Nanobody substitutions against a TnsA endonuclease N-terminal domain-containing protein

Our target is a TnsA endonuclease N-terminal domain-containing protein from a Gammaproteobacteria bacterium.

Target sequence: MASKFHQSFFHPNNPKKYVGKGSIKMRSSWETTFAMFCDNDPNVLEWASESIRIPYFNPLTRKKTTYVPDFLVRYKDARGKEVVELVEIKPYKQSVFEGRQNQKQKEVVAVNHAKWKAAQMFCKAKGIQFRVVTEKELYRK

Starting nanobody, numbered sequentially along the chain: QVQLVESGGGLVQPGRSLRLSCAASGYDLGFRTKAWYRQAPGKQRELVASISILGSTTYADSVKGRFTISRDNGKNTVYLQMNSLKPEDTAVYYCNVDNEEYWGQGTQVTVSS

This is the structural model for those sequences.
């Protein structure tokens, strides 16, 4: 397990691109890295942090609750077309089932999959994209 | 297949109000940038008001305090409430979605005695 992540506030260099409300709270260094990309990349036109609440069924608690994905981003793709994408930043090990996971690790993955299934359905209904970004995508160059 | 249909334009006296509507079909407006532009004869098209993908609004200085852009996601419609109209507001008003990607046909607003 990686070390405990520290929360911080993000102060954009390009605040006009930011369309969320209030201060911008980062819950990990990976989220800060993604926010810096959104702030600086000329193809990112608008972005927001923790802006959309999505109802889902938690399979562990067996209760209906809500999930807040990390980012909403409007950007131009490689073809110059605008895309609106809902983005979740998550460690790879918390996004897949693996044979050496203990019960608590498997429960984290199960809850994440329930959240992301609900997010996929929400995004399909709204005509927007949904993507889970792990450290494998976040730091690739 | 995306269609934007504007309505609500017309001839009004100075100081009166109009409400423009833009109804979309074939495209969910919810998480899209929506805007009203206007173009007076012999002038370039100018931005009047916009709503971001999360609903924050911006206005041209010339209309601040008089015009209000709004949306109704249930009706898939964006509105422009225009109060205290002046002769210089006379123009064709255009609905726009996705930052100049999709345009309506325009609706004429004329403010005249």
């Amino acid at each position: 397990m990686a070390s405990k992540f520290h929360q911080s506030f993000f102060h954009p260099n390009n605040p006009k691109k930011y369309v969320g409300k209030g201060s911008i709270k980062m819950r990990s260094s990976w989220e800060t890295t993604f926010a810096m990309f959104c702030d600086n990349d000329p193809n990112v036109l608008e972005w927001a942090s923790e802006s959309i609440r999505i109802p889902y069924f938690n399979p562990l608690t067996r209760k209906k609750t809500t999930y807040v994905p990390d980012f909403l981003v409007r950007y131009k793709d490689a073809r110059g077309k605008e895309v609106v994408e809902l983005v979740e930043i998550k460690p790879y090990k918390q996004s897949v089932f693996e044979g050496r996971q203990n019960q608590k690790q498997k429960e984290v993955v199960a809850v994440n999959h329930a959240k992301w299934k609900a997010a996929q359905m929400f995004c399909k209904a709204k005509g927007i994209q949904f993507r889970v970004v792990t450290e494998k995508e976040l730091y690739r160059k | 297949q995306v269609q934007l249909v504007e309505s609500g334009g017309g001839l009004v006296q100075p100081g009166r109000s109009l409400r423009l509507s833009c109804a979309a079909s074939g495209y969910d407006l919810g998480f899209r940038t929506k805007a009203w532009y206007r173009q007076a004869p012999g002038k370039q098209r100018e931005l009047v008001a916009s709503i971001s993908i999360l609903g924050s609004t911006t206005y041209a200085d010339s209309v601040k305090g008089r015009f209000t852009i709004s949306r109704d996601n249930g009706k898939n419609t964006v509105y422009l409430q225009m109060n205290s109209l002046k002769p210089e507001d006379t123009a064709v008003y255009y609905c726009n979605v996705d930052n100049e990607e999709y345009w309506g046909q325009g609706t004429q607003v004329t403010v005249s005695s």

Every structure and outcome here is a computed prediction, and none is measured.

We begin with R32A. The binder's Arg32, in CDR1, hydrogen-bonds to the backbone of Gly127 in a target loop. What R32A is predicted to do to binding is weaken it greatly. The variant finds no dependable binding position, presumably because a methyl group cannot replace arginine's long, hydrogen-bonding side chain.

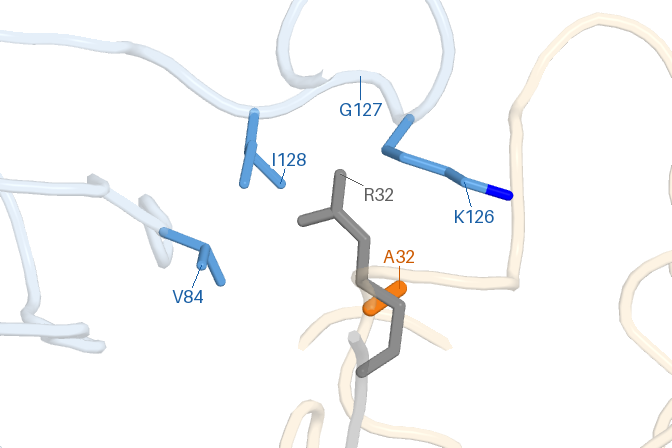
R32A near the target's Val84, Lys126, Gly127 and Ile128, with the old side chain gray, the new one orange and target residues blue. Dashes in these pictures mark polar contacts in a single prediction; the description keeps to bonds found in a majority of the models.

Now take N99S, in CDR3, where the asparagine only grazes the target's strand residues Arg74 and Glu82. Against the incumbent, still our starting design, N99S likely wins on binding. Ser99 hydrogen-bonds to both residues, and the binder's Thr33 gains a hydrogen bond to the target's Glu46 and packing against Arg74. A small hydroxyl seems to fit between these charged groups better than an amide. We carry N99S forward.

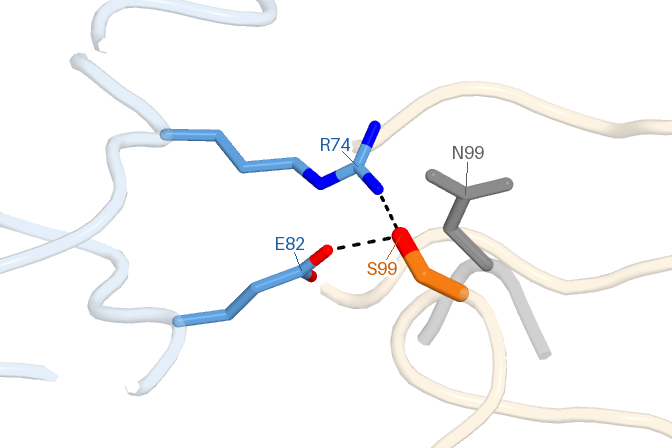
N99S beside the target's Arg74 and Glu82.

In CDR2, L54H replaces a leucine resting against the target's Val19, Ser51 and Leu72. With L54H, the binder likely ranks far below the incumbent. Its placement becomes uncertain, perhaps because a flat, polar ring suits this largely greasy patch poorly.

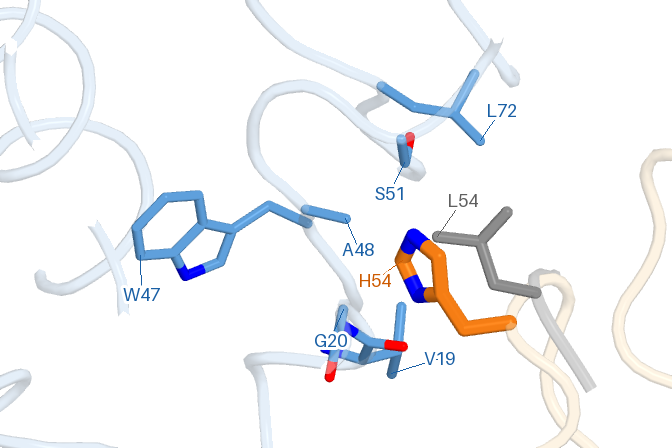
L54H, overlaid on the earlier design's pose, near the target's Val19, Ser51 and Leu72.

R32N returns to the arginine that bonds to the target's Gly127 backbone. The predicted effect is much weaker binding, and no convincing complex forms. Asparagine can donate hydrogen bonds, but it is short and neutral, so polarity alone appears insufficient.

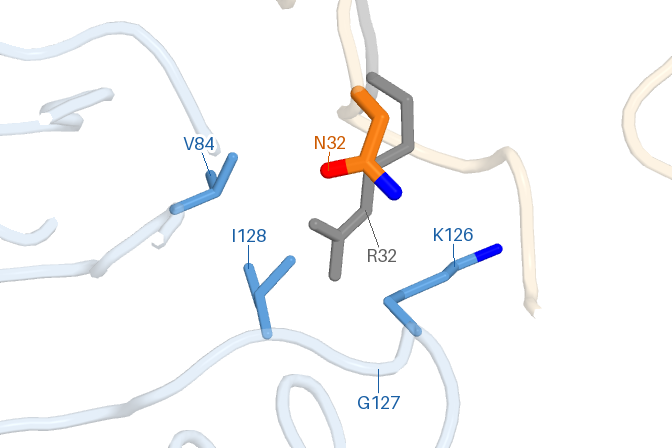
R32N near the target's Lys126, Gly127 and Ile128.

D28T alters a CDR1 aspartate lying against Lys126, on a target helix. Against the incumbent, D28T likely loses by a wide margin, with no reliable docking. Removing a negative charge beside lysine may matter, as may the loop's shape, but this modest contact hardly explains so large a loss.

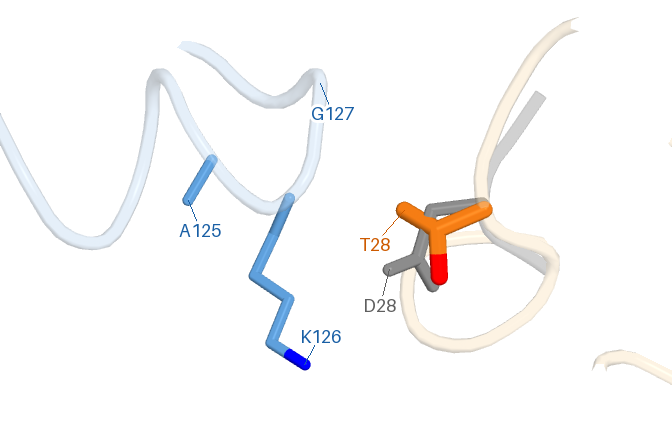
D28T, overlaid on the earlier design's pose, beside the target's Ala125, Lys126 and Gly127.

Next we have T33L together with D98G. The binder's Thr33 hydrogen-bonds to the target's Glu46 and Arg74 and leans on Arg74, while its Asp98, in CDR3, sits near the like-charged Glu82. With this pair, the binder likely ranks below the incumbent. Leu33 keeps only the packing, Gly98 scarcely reaches Glu82, and the binder's Ile53 stops packing against Glu46. Lost polar contacts or a floppier CDR3 could be responsible; we cannot separate the substitutions.

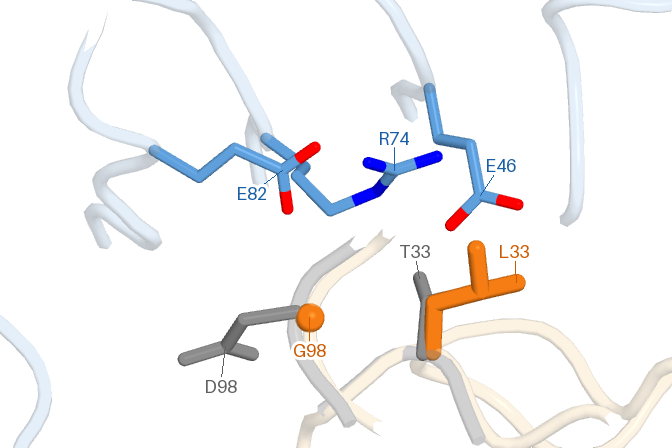
T33L and D98G with the target's Glu46, Arg74 and Glu82.

R32K offers another long, positive side chain in place of the arginine bonded to the target's Gly127. What R32K is expected to do to binding is weaken it. Lys32 lies against Gly127 and bonds to the Lys126 backbone instead. The binder's Ile53 trades the target's Val19 for Val84, its Phe31 leaves Leu72, and its Thr33 loses the bond to Glu46. Length and charge seem to preserve docking, while arginine's particular geometry seats the binder better.

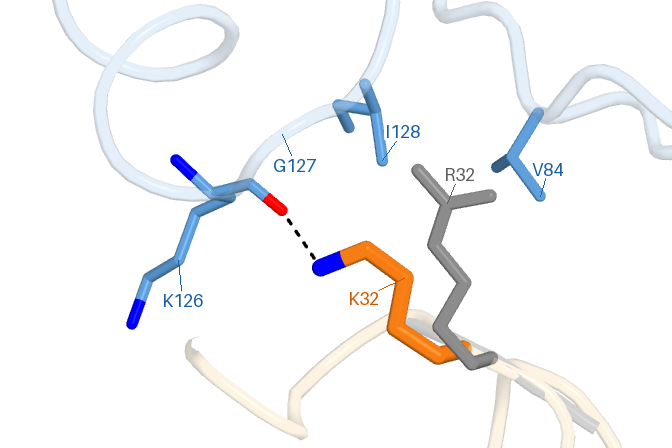
R32K near the target's Val84, Lys126 and Gly127.

Consider S99Y, at the serine bonded to the target's Arg74 and Glu82. Against the incumbent, it likely loses heavily on binding. No trustworthy arrangement emerges. Tyrosine keeps a hydroxyl, but carries it on a ring that is probably too large for this spot.

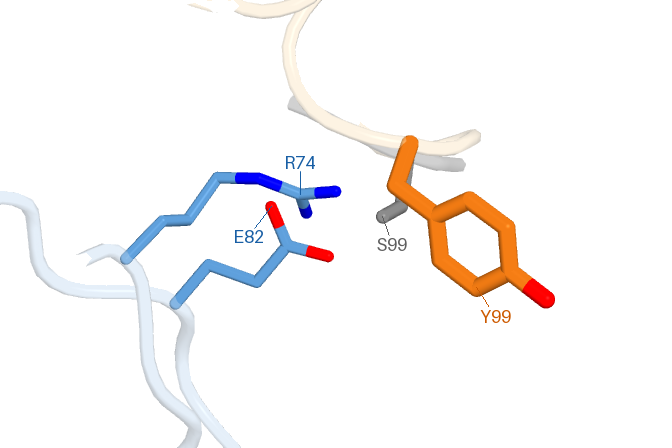
S99Y beside the target's Arg74 and Glu82.

Next door, D98Y replaces the aspartate close to the target's negative Glu82. With D98Y, the binder likely ranks far below the incumbent. Yet Tyr98 lies against Glu82, the like-charge pairing is gone, and the binder's Ser99 gains a backbone hydrogen bond to Glu82. The contacts do not explain this result. Notice that removing an apparent repulsion need not help.

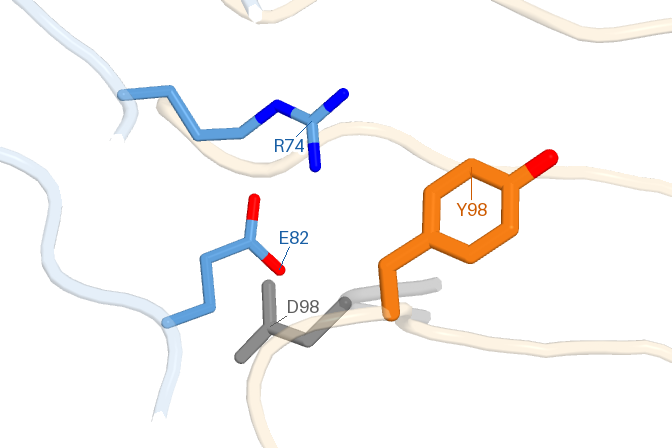
D98Y near the target's Arg74 and Glu82.

F31W enlarges a CDR1 ring nestled among the target's Ile52, Leu72, Phe122, Lys126 and Ile128. We get a prediction of sharply weakened binding, and the variant has no clear seat on the target. This mostly hydrophobic pocket probably accommodates phenylalanine with too little room for an indole.

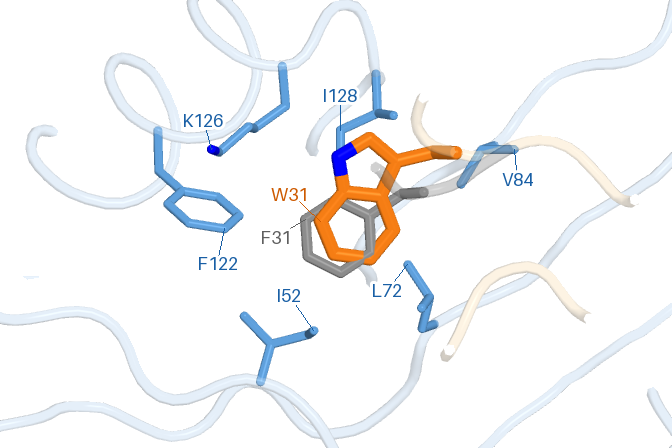
F31W among the target's Ile52, Leu72, Phe122, Lys126 and Ile128.

I53H comes paired with S99K. The binder's Ile53, in CDR2, contacts the target's Val19, Glu46, Leu72 and Arg74, and its backbone bonds to Glu46; Ser99 bonds to Arg74 and Glu82. Against the incumbent, the pair likely loses badly, leaving the complex poorly defined. Histidine may disrupt hydrophobic packing, and lysine may crowd or repel Arg74. Either could be enough.

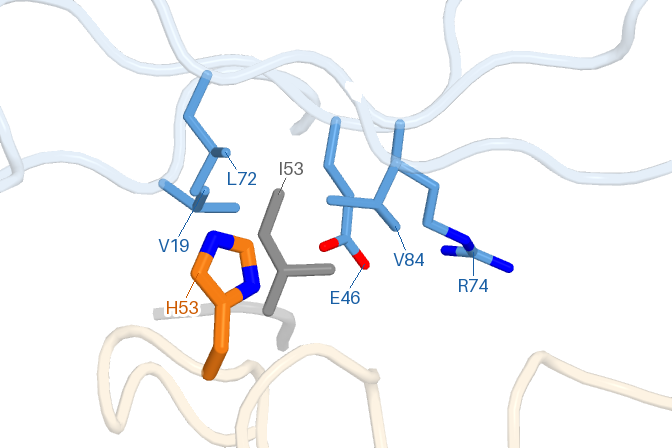
I53H, overlaid on the earlier design's pose, near the target's Val19, Glu46, Leu72 and Arg74.

T33Y changes the CDR1 threonine that bonds to the target's Glu46 and Arg74 and rests on the latter. With T33Y, the binder likely ranks above the incumbent. Tyr33 keeps the Arg74 packing without those hydrogen bonds, and the binder's Phe31 loses contact with Leu72. A broad aromatic face against arginine may more than repay the losses. It also suggests that the threonine's bonds were dispensable. T33Y joins N99S in the incumbent.

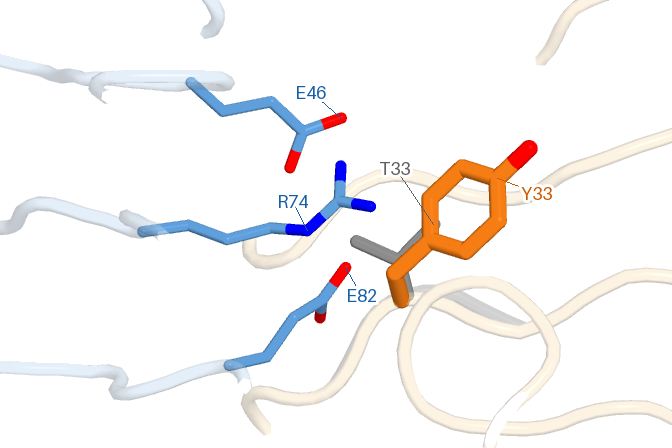
T33Y with the target's Glu46, Arg74 and Glu82.

R32Y replaces the arginine, which in this incumbent touches the target's Val84 as well as bonding to Gly127. What R32Y is predicted to do to binding is weaken it severely. The binder has no settled position, suggesting that a rigid, neutral ring cannot stand in for a flexible, charged arm.

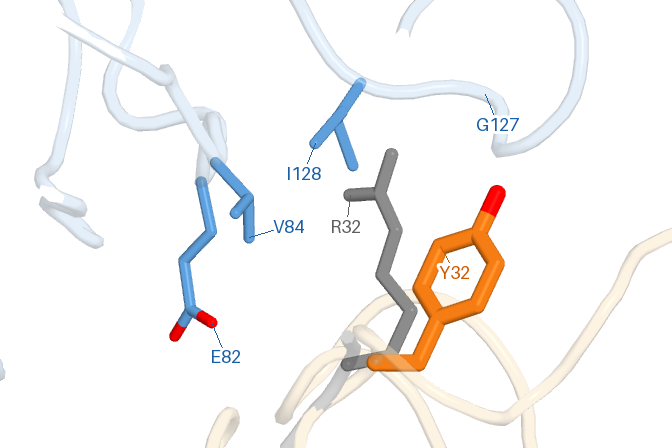
R32Y near the target's Val84, Gly127 and Ile128.

Now we take S56K with E101D. The binder's Ser56, in CDR2, just brushes the target's Val19, and its Glu101, in CDR3, forms a salt bridge with Lys81. Against the incumbent, this variant likely wins on binding. Lys56 lies along Val19 and bonds to the target's Tyr18 backbone, while Asp101 exchanges the salt bridge for a bond to the Glu82 backbone. The binder's Asp28 also loses a salt bridge with Lys126. The new backbone bonds and packing may outweigh the lost ion pairs, though neither substitution can claim the credit alone. We keep both.

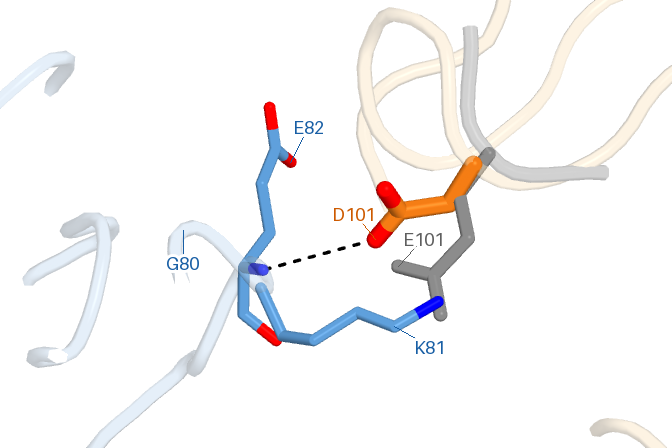
E101D beside the target's Gly80, Lys81 and Glu82.

R32Q puts glutamine where arginine bonds to the target's Gly127 backbone. With R32Q, the binder likely ranks far below the incumbent, and its docking is again unresolved. An amide longer than asparagine's still falls short, consistent with a need for both reach and positive charge.

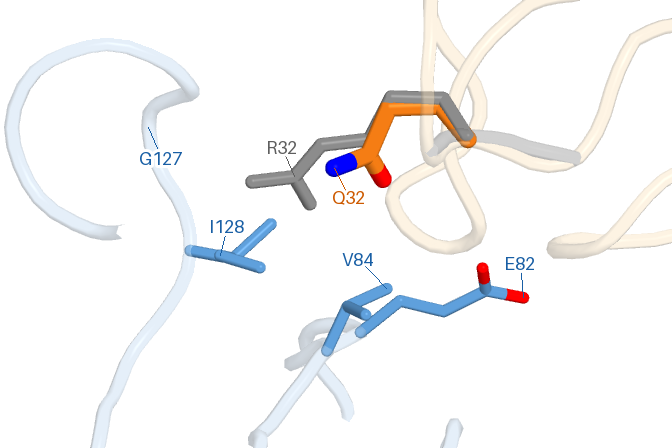
R32Q, overlaid on the earlier design's pose, near the target's Val84, Gly127 and Ile128.

S99W replaces a serine that now bonds to the target's Arg74 and Glu82, sits snugly against Glu82, and bonds to it through the backbone too. The expected effect on binding is a steep drop. Trp99 lies against the target's Lys76 and Glu82 with none of those hydrogen bonds. As with tyrosine, bulk seems a poor exchange for a compact polar fit.

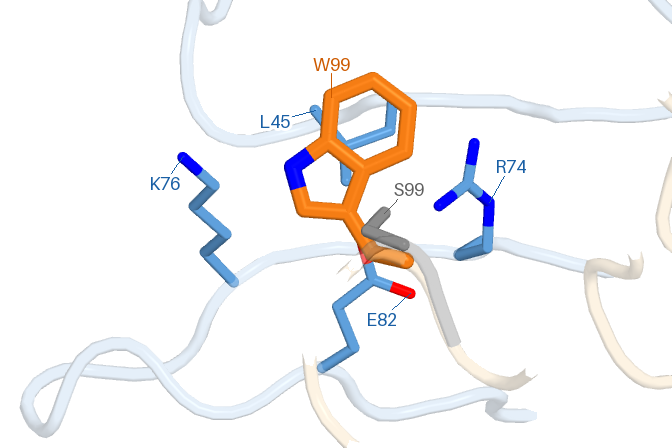
S99W among the target's Arg74, Lys76 and Glu82.

Y33K changes the tyrosine resting on the target's Arg74. Against the incumbent, Y33K likely ties on binding. Lys33 still packs there and forms a salt bridge with Glu46, but it brings positive charge close to Arg74, and the binder's Ser99 loses its backbone bond to Glu82. Gains and costs appear to cancel, and we retain tyrosine.

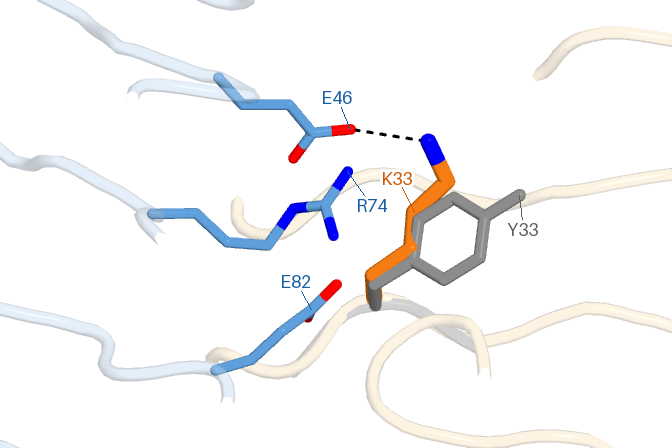
Y33K with the target's Glu46, Arg74 and Glu82.

Our best design therefore carries T33Y, S56K, N99S and E101D. It is predicted to bind far better than the start, with a confidently modelled interface.

Final sequence: QVQLVESGGGLVQPGRSLRLSCAASGYDLGFRYKAWYRQAPGKQRELVASISILGKTTYADSVKGRFTISRDNGKNTVYLQMNSLKPEDTAVYYCNVDSEDYWGQGTQVTVSS

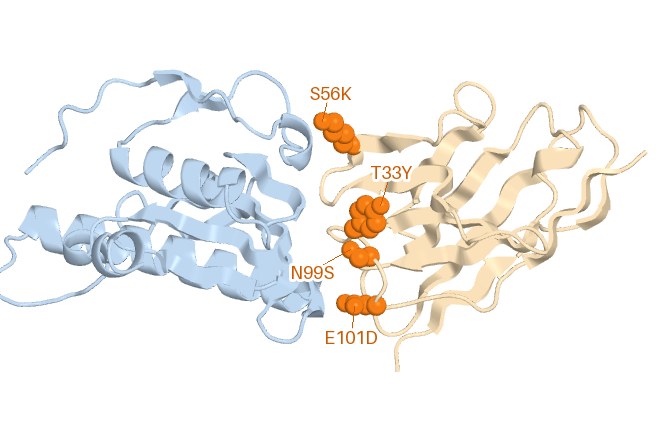
The final complex, with the target pale blue, the binder pale orange and side chains that differ from the start as orange spheres.

So what does this target want? The predictions favor a closely fitted hydrophobic center: the binder's Phe31 against the target's Ile52, Phe122 and Ile128, and its Ile53 and Leu54 over Val19 and Leu72. They favor arginine at binder position 32, reaching the Gly127 backbone, over every replacement tried. At the target's Arg74 and Glu82, they favor a small hydroxyl at binder position 99, with tyrosine or lysine at 33 packing against Arg74. At the edges, they favor the binder's Lys56 and Asp101, tested only together, bonding to the target's backbone.

The predictions argue against enlarging the binder's Phe31, putting histidine at 54, or placing bulky rings at 98 or 99. They also favor keeping its Asp28 and Asp98, even though the contacts alone would give us little reason to.